# A nanobody against naphthalene 1,2-dioxygenase

The nanobody covers a surface of strands, loops and short helical segments, where acidic and basic side chains lie among exposed hydrophobic ones. This surface belongs to naphthalene 1,2-dioxygenase from Pseudomonadota, and the sequence shown may be only part of the enzyme. All structures and outcomes here are computed, not measured.

Target sequence: MSGDWIDVAAQTDLPDNDVVAVRAGNGEIALYAVDGTVYATDNVCTHGNARLCDGFLEGAEIECPLHQGRFDVRTGQALCAPLTDDLRTYPVKIADGRVFVQVG

Starting nanobody: QVQLVESGGALVQPGGSLRLSCAASGFTFSTYSMRWYRQAPGKEREWVAGIVTIYDITSYEDSVKGRFTISRDDARNTVYLQMNSLKPEDTAVYYCAAKRLSLSVGEGPYFYWGQGTQVTVSS

A model of the two together, with the target as the first chain:
């Protein structure tokens, strides 16, 4: 595995079945809690300059607040409009009550 | 201190309408996304509708599109959910929530929740 594990949040700060933004190095990462599992993607929507943390999570699908396109947060897959590129995803681990994201 | 108080829940027949209100105090809407969630017995809480002030955009989960309308009155610091063409499947406790926008990172809880108001759709 390459890339550094970055401590980005306390586990207790993550809302159940919702999204928050964190910083990991110079990047903005969206963290999603879906049925007890934490996923991570880029926070900036690939279709527009909106932040996914301001959007709406329904199940494992995040809806961009600006253009209302949807992505699967587990895979990053864009689920509508062929003009929307997939989101980059990041490995996540939880240790000692902290959330780590692997970047790089 | 932030408070959200929902009202307007009632028993209504299928096909009927209700208007829910959420009165907010302790903050203004400009730094939050205002949202409605619902929780039916034995189910997880689910998002229903939201309004994001900085984008001036409303959004709805698929099963309520065209039937529910979220709106706001900034002067009264109140959010509304107009629910039309109600179905038995809409029976739930409805919660108002304020979710902090990304520009306010590191300040206070990510969510403030109301206590809920019961909506029952039954013949």
């Amino acid at each position: 595995m390459s890339g550094d594990w970055i401590d980005v949040a306390a586990q207790t700060d993550l809302p159940d079945n919702d999204v928050v933004a964190v910083r990991a190095g110079n990047g903005e990462i969206a963290l999603y809690a879906v049925d007890g599992t934490v996923y991570a993607t880029d926070n900036v929507c690939t279709h527009g300059n909106a932040r996914l943390c301001d959007g709406f999570l329904e199940g494992a699908e995040i809806e961009c607040p600006l253009h209302q396109g949807r992505f699967d947060v587990r895979t990053g897959q864009a689920l509508c409009a062929p003009l929307t590129d997939d989101l980059r995803t990041y490995p996540v681990k939880i240790a000692d009550g902290r959330v780590f994201v692997q970047v790089g | 201190q932030v408070q959200l108080v929902e009202s307007g829940g009632a028993l209504v027949q299928p096909g009927g309408s209700l208007r829910l209100s959420c009165a907010a105090s302790g903050f203004t809407f400009s730094t939050y996304s205002m949202r409605w969630y619902r929780q039916a017995p034995g189910k997880e809480r689910e998002w229903v509708a939201g309004i994001v002030t900085i984008y001036d955009i409303t959004s709805y989960e698929d099963s309520v599109k065209g039937r529910f309308t979220i709106s706001r009155d900034d002067a009264r610091n109140t959010v509304y959910l107009q629910m039309n063409s109600l179905k038995p499947e809409d029976t739930a406790v409805y919660y108002c929530a304020a979710k902090r926008l990304s520009l306010s990172v590191g300040e206070g809880p990510y969510f403030y929740w109301g206590q809920g108001t019961q909506v029952t759709v039954s013949s």

Residues are numbered sequentially along each chain, without an antibody scheme. Every substitution is in the binder, and each variant is compared with the best design so far.

## The central contacts and CDR2 loop

What does K99F do in CDR3?

Predicted affinity decreases sharply. K99 forms a salt bridge with target D18 and hydrogen bonds to the backbone of target V19 and C53. Phenylalanine can do neither, which probably explains why the variant cannot be placed reliably.

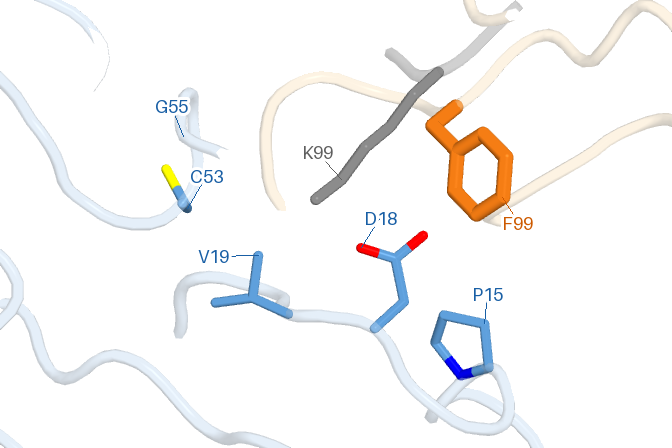
K99F near target D18, V19 and C53, with the old side chain gray, the new one orange and target residues blue. Here and below, any dashes link polar atoms that lie close in one sampled model; the text follows the consensus of the predictions, so the two can differ.

How does S102Y, further along CDR3, compare?

It is predicted to be neutral and is not kept. Serine hydrogen bonds to target D54, whereas tyrosine rests against target A21, E28 and C53 and bonds to E28 and R51. The binder shifts, gaining contacts elsewhere but losing some through its R35 and Y37, so gains and losses may cancel.

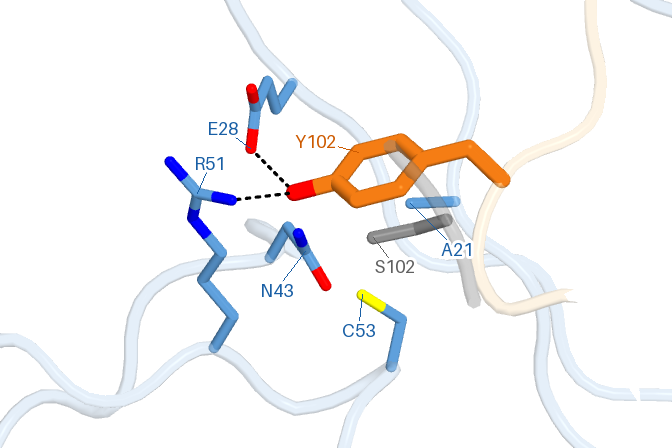
S102Y near target A21, E28, R51 and C53, with the old binder laid onto the new pose.

What follows from R35L in CDR1?

The variant is less likely to bind, by the model. R35 pairs with target D18, bonds to the backbone of G55 and lies against F56. Leucine lacks the charge and reach, a plausible reason why no dependable binding arrangement emerges.

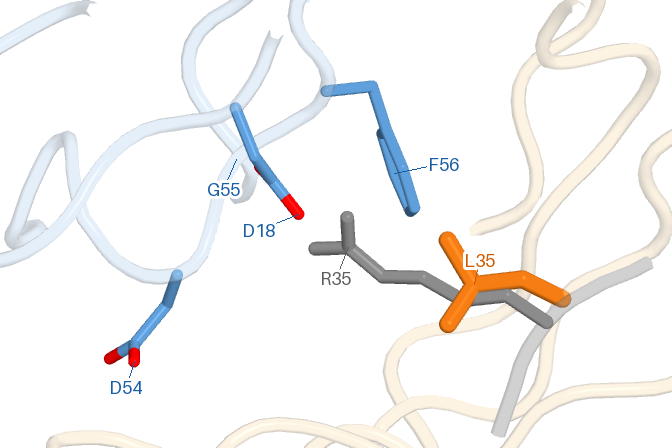
R35L beside target D18, G55 and F56.

How does Y55I fare in CDR2?

It is expected to reduce affinity, so the starting design stands. The tyrosine ring covers target P65 and L66, while the isoleucine variant has no well-defined placement. A short side chain branching near the backbone may fit this loop poorly.

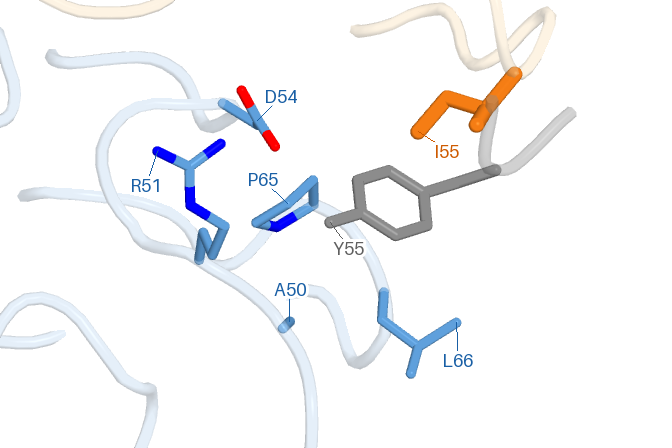
Y55I beside target A50, P65 and L66.

## CDR3 and CDR2 along the target's strands and loops

What happens with S104F in CDR3?

Predicted affinity increases greatly, and the substitution is carried forward. Serine has no consistent partner, but phenylalanine spreads across target A21, V22, R23 and E28. Binder V105 also gains a backbone hydrogen bond to target A21, and binder S102 meets target R51. The ring probably buries strand surface and steadies the loop.

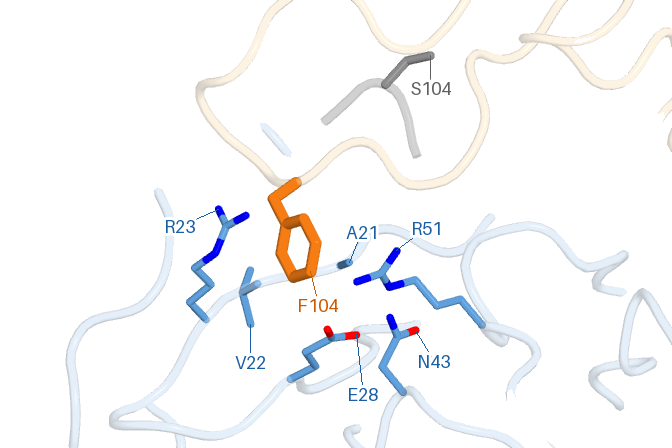
S104F near target A21, V22, R23 and E28, with the old binder laid onto the new pose.

What is the effect of nearby L101R?

This variant is inferior by the score, and leucine stays. Both side chains lie against target D54, but arginine forms no salt bridge despite its opposite charge. It may pay the cost of shedding water without a compensating bond.

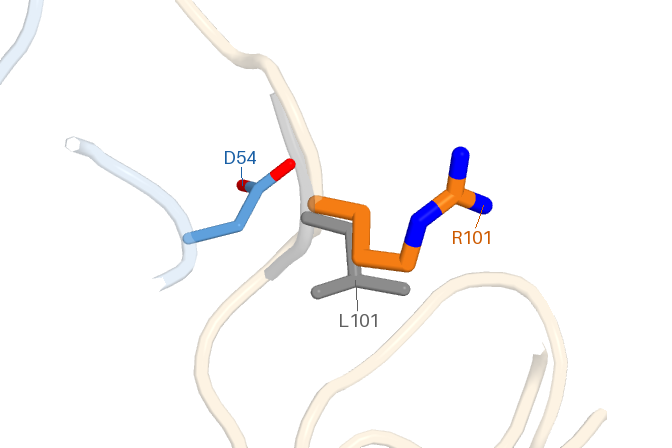
L101R next to target D54.

Back in CDR2, how does I57T compare?

It is expected to enhance affinity and joins the best design so far. Isoleucine leans on target L66 and Q68, whereas threonine hydrogen bonds to the backbone of target P65. A small hydroxyl side chain seems to suit this loop's available carbonyl.

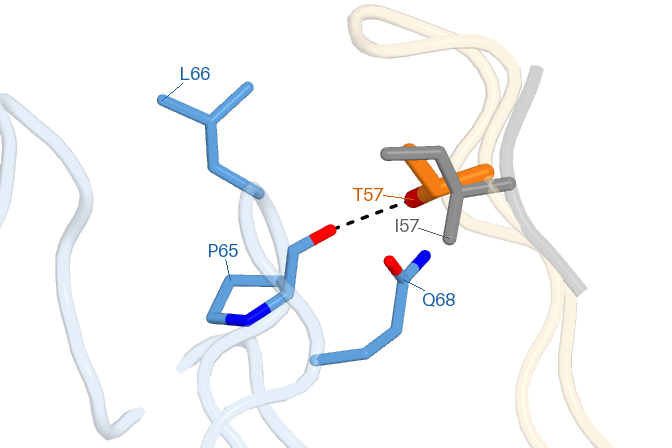
I57T beside target P65, L66 and Q68.

With T57 in place, what does the reversal F104S do?

Predicted affinity decreases. The ring's contacts with target A21, V22, R23 and E28 shrink to a graze of A21. Other losses include the salt bridge from binder E107 to target R23, suggesting that phenylalanine also helps position its neighbors.

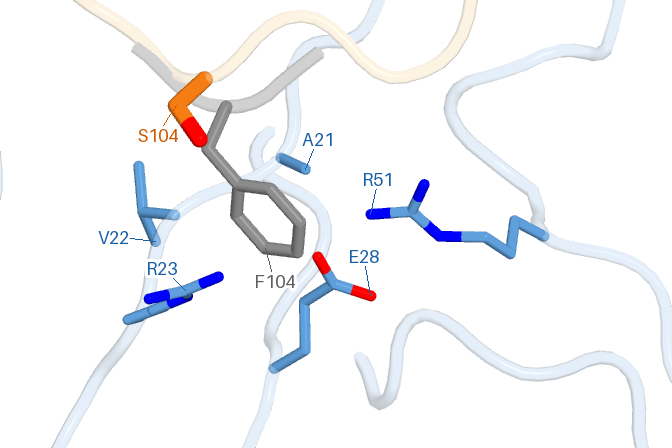
F104S near target A21, V22, R23 and E28.

Does E107D in CDR3 change the prediction?

Predicted affinity is essentially unchanged, and glutamate stays. Either acid forms a salt bridge with target R23, so this pairing appears to tolerate a shorter side chain.

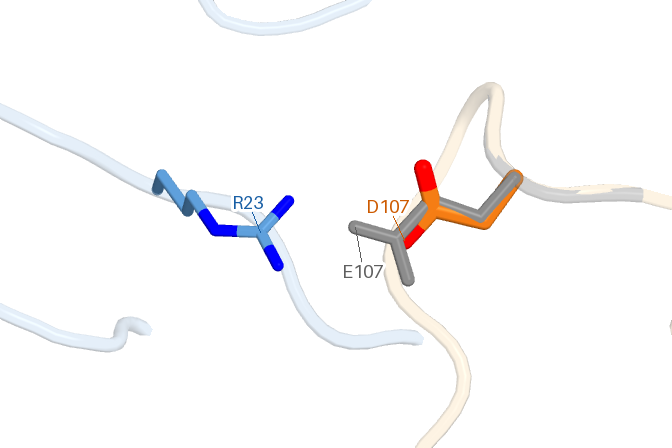
E107D opposite target R23.

How does F104I fare?

It is predicted to be deleterious. Isoleucine still touches target A21, V22 and E28 but no longer reaches R23. Hydrophobicity alone seems unable to replace the breadth of a flat ring.

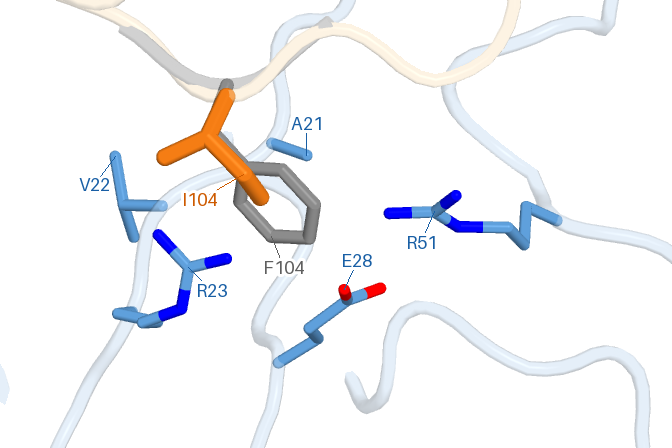
F104I near target A21, V22, R23 and E28.

## Around target F56, V20 and P65

What comes of G50K at the base of CDR2?

By the model, the variant is far less likely to bind. Glycine only brushes target F56. Lysine bonds to the backbone of target D54, but the binder shifts. Despite new contacts elsewhere, binder R35 loses target G55 and F56, and binder W47 loses target E58. The original arrangement probably has no room for lysine.

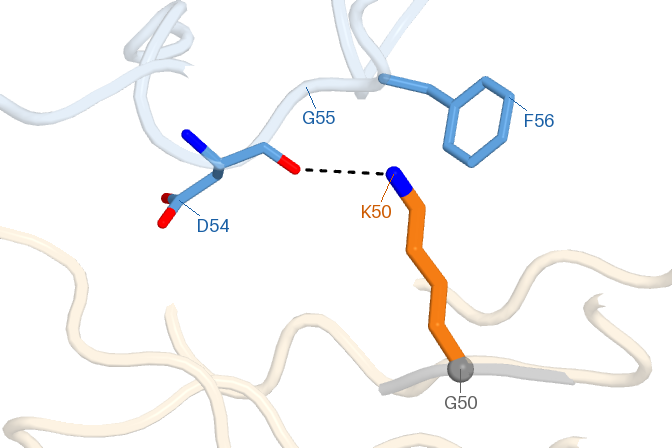
G50K near target D54, G55 and F56, with the old binder laid onto the new pose.

What does Y110L do late in CDR3?

It is superior by the score and is carried forward. Tyrosine rests against target V20, while leucine scarcely reaches it. The contacts do not explain the gain.

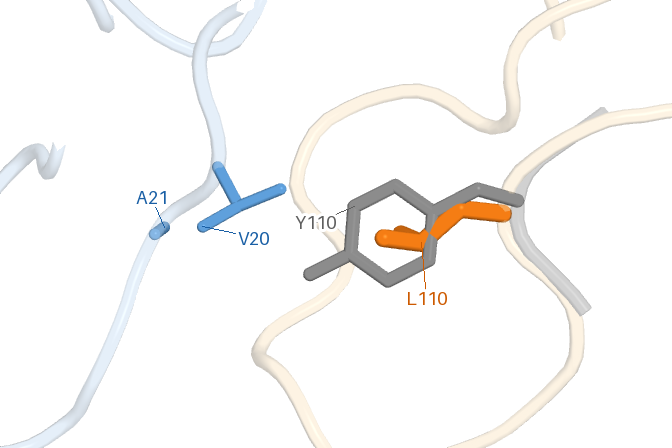
Y110L beside target V20 and A21.

How does V52H in CDR2 compare?

It is predicted to be neutral, so valine remains. Valine touches target F56 and P65, and histidine keeps only P65. The lost contact may matter little because other binder residues also cover target F56.

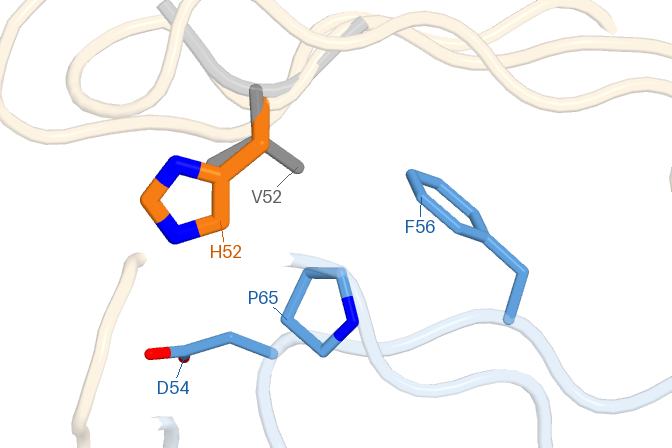
V52H near target D54, F56 and P65.

What happens with Y55L in the same loop?

Predicted affinity holds about level, and tyrosine is retained. Leucine gives up target A50 but keeps P65 and L66. Binder V52 loses target P65, while binder R35 gains a bond to the backbone of target D54. Leucine may fit better than isoleucine because it branches further out, although the two are tested in different backgrounds.

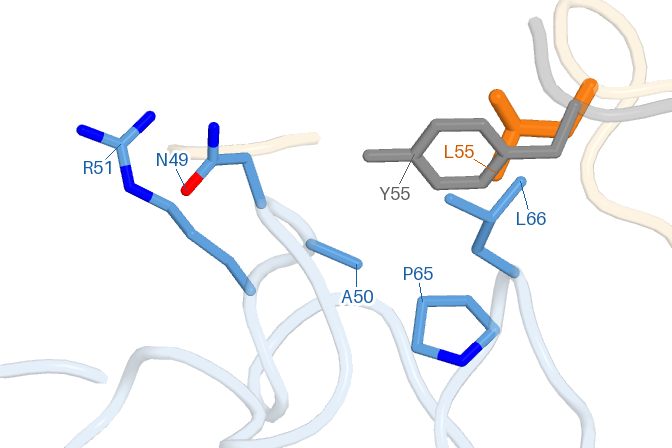
Y55L beside target A50, P65 and L66.

## The CDR3 tip near target R23 and R51

What does F104S do in the design carrying L110?

It is expected to reduce affinity. Phenylalanine here spans target A21, V22, R23, E28 and R51, whereas serine reaches only A21. Lost coverage is again the likely cause.

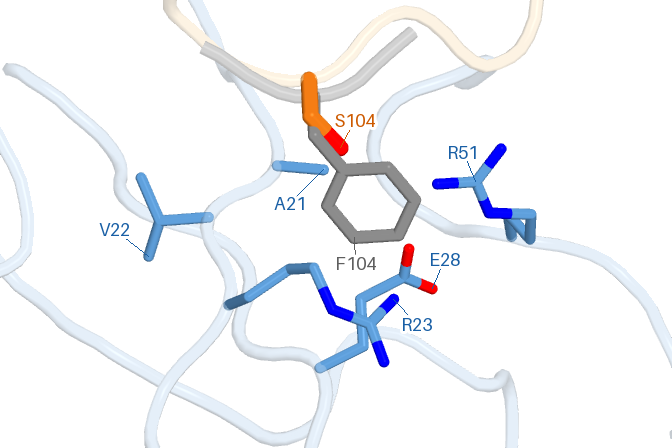
F104S with target A21, V22, R23, E28 and R51.

How does S102H fare?

The variant is about equal by the score and is not kept. Like serine, histidine hydrogen bonds to target D54 and lies against R51, but it lacks the hydrogen bond to R51. Binder F104 also loses that arginine, while binder R35 gains a bond to the backbone of target D54. These exchanges appear to balance.

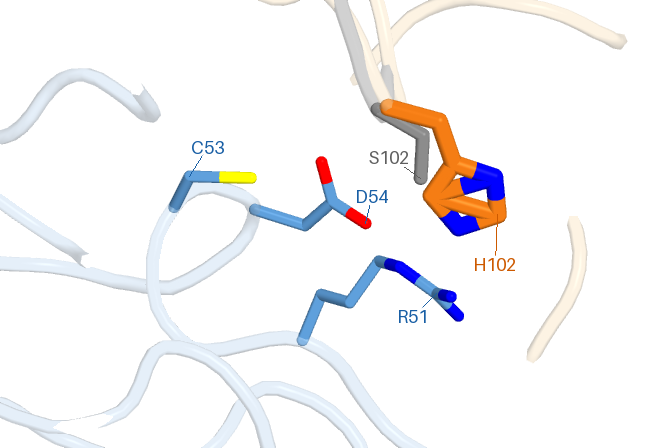
S102H beside target R51, C53 and D54.

What is the effect of F104E?

It is predicted to be strongly deleterious. The ring's broad coverage narrows to target R23, with which glutamate forms a salt bridge. Binder E107 loses its own bridge to that arginine, and binder Y60 loses a backbone bond to target R70. The new acid also sits near target E28, so repulsion probably adds to the cost.

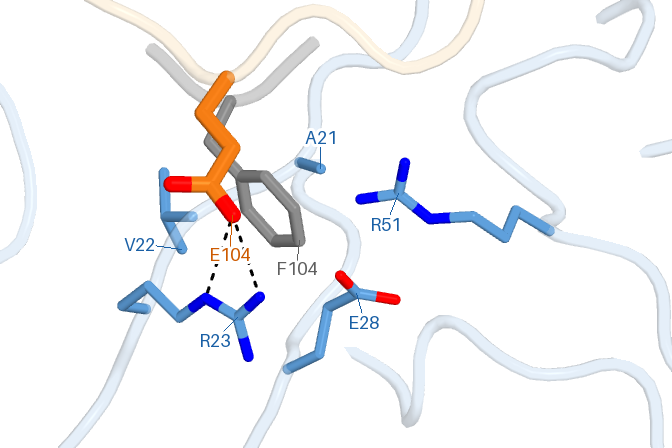
F104E near target A21, R23, E28 and R51.

## The whole interface

The best design overall carries S104F, I57T and Y110L, and its predicted affinity is far above that of the start.

Final nanobody: QVQLVESGGALVQPGGSLRLSCAASGFTFSTYSMRWYRQAPGKEREWVAGIVTIYDTTSYEDSVKGRFTISRDDARNTVYLQMNSLKPEDTAVYYCAAKRLSLFVGEGPLFYWGQGTQVTVSS

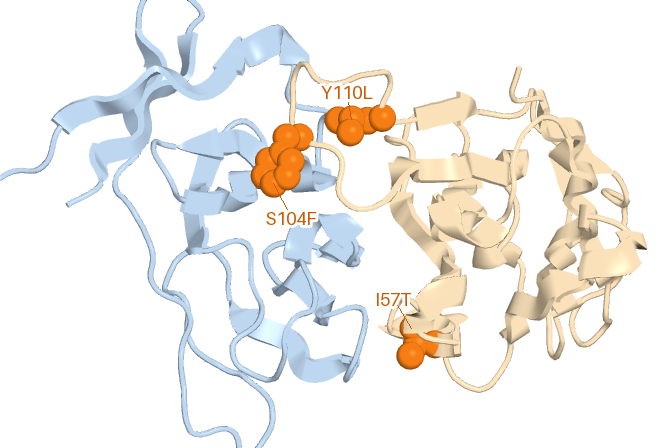
The final complex, with the target pale blue, the binder pale orange and side chains that differ from the start as orange spheres.

The predictions favor long, positive side chains at binder positions 35 and 99, where they pair with target D18 and bond to nearby backbone. At binder position 104 they favor an aromatic ring across the target strands from A21 to E28, ahead of serine, isoleucine or glutamate. Threonine is preferred at 57, where it can bond to the backbone of target P65, and leucine at 110, for reasons the contacts leave open.

Other binder positions appear more permissive, with tyrosine or leucine at 55, valine or histidine at 52, either acid at 107, and serine, tyrosine or histidine at 102. The predictions disfavor hydrophobic replacements for the central positive charges, lysine in place of glycine at 50, arginine at 101 and, at least in the starting design, isoleucine at 55. They also caution against trading broad packing for a salt bridge beside a like charge.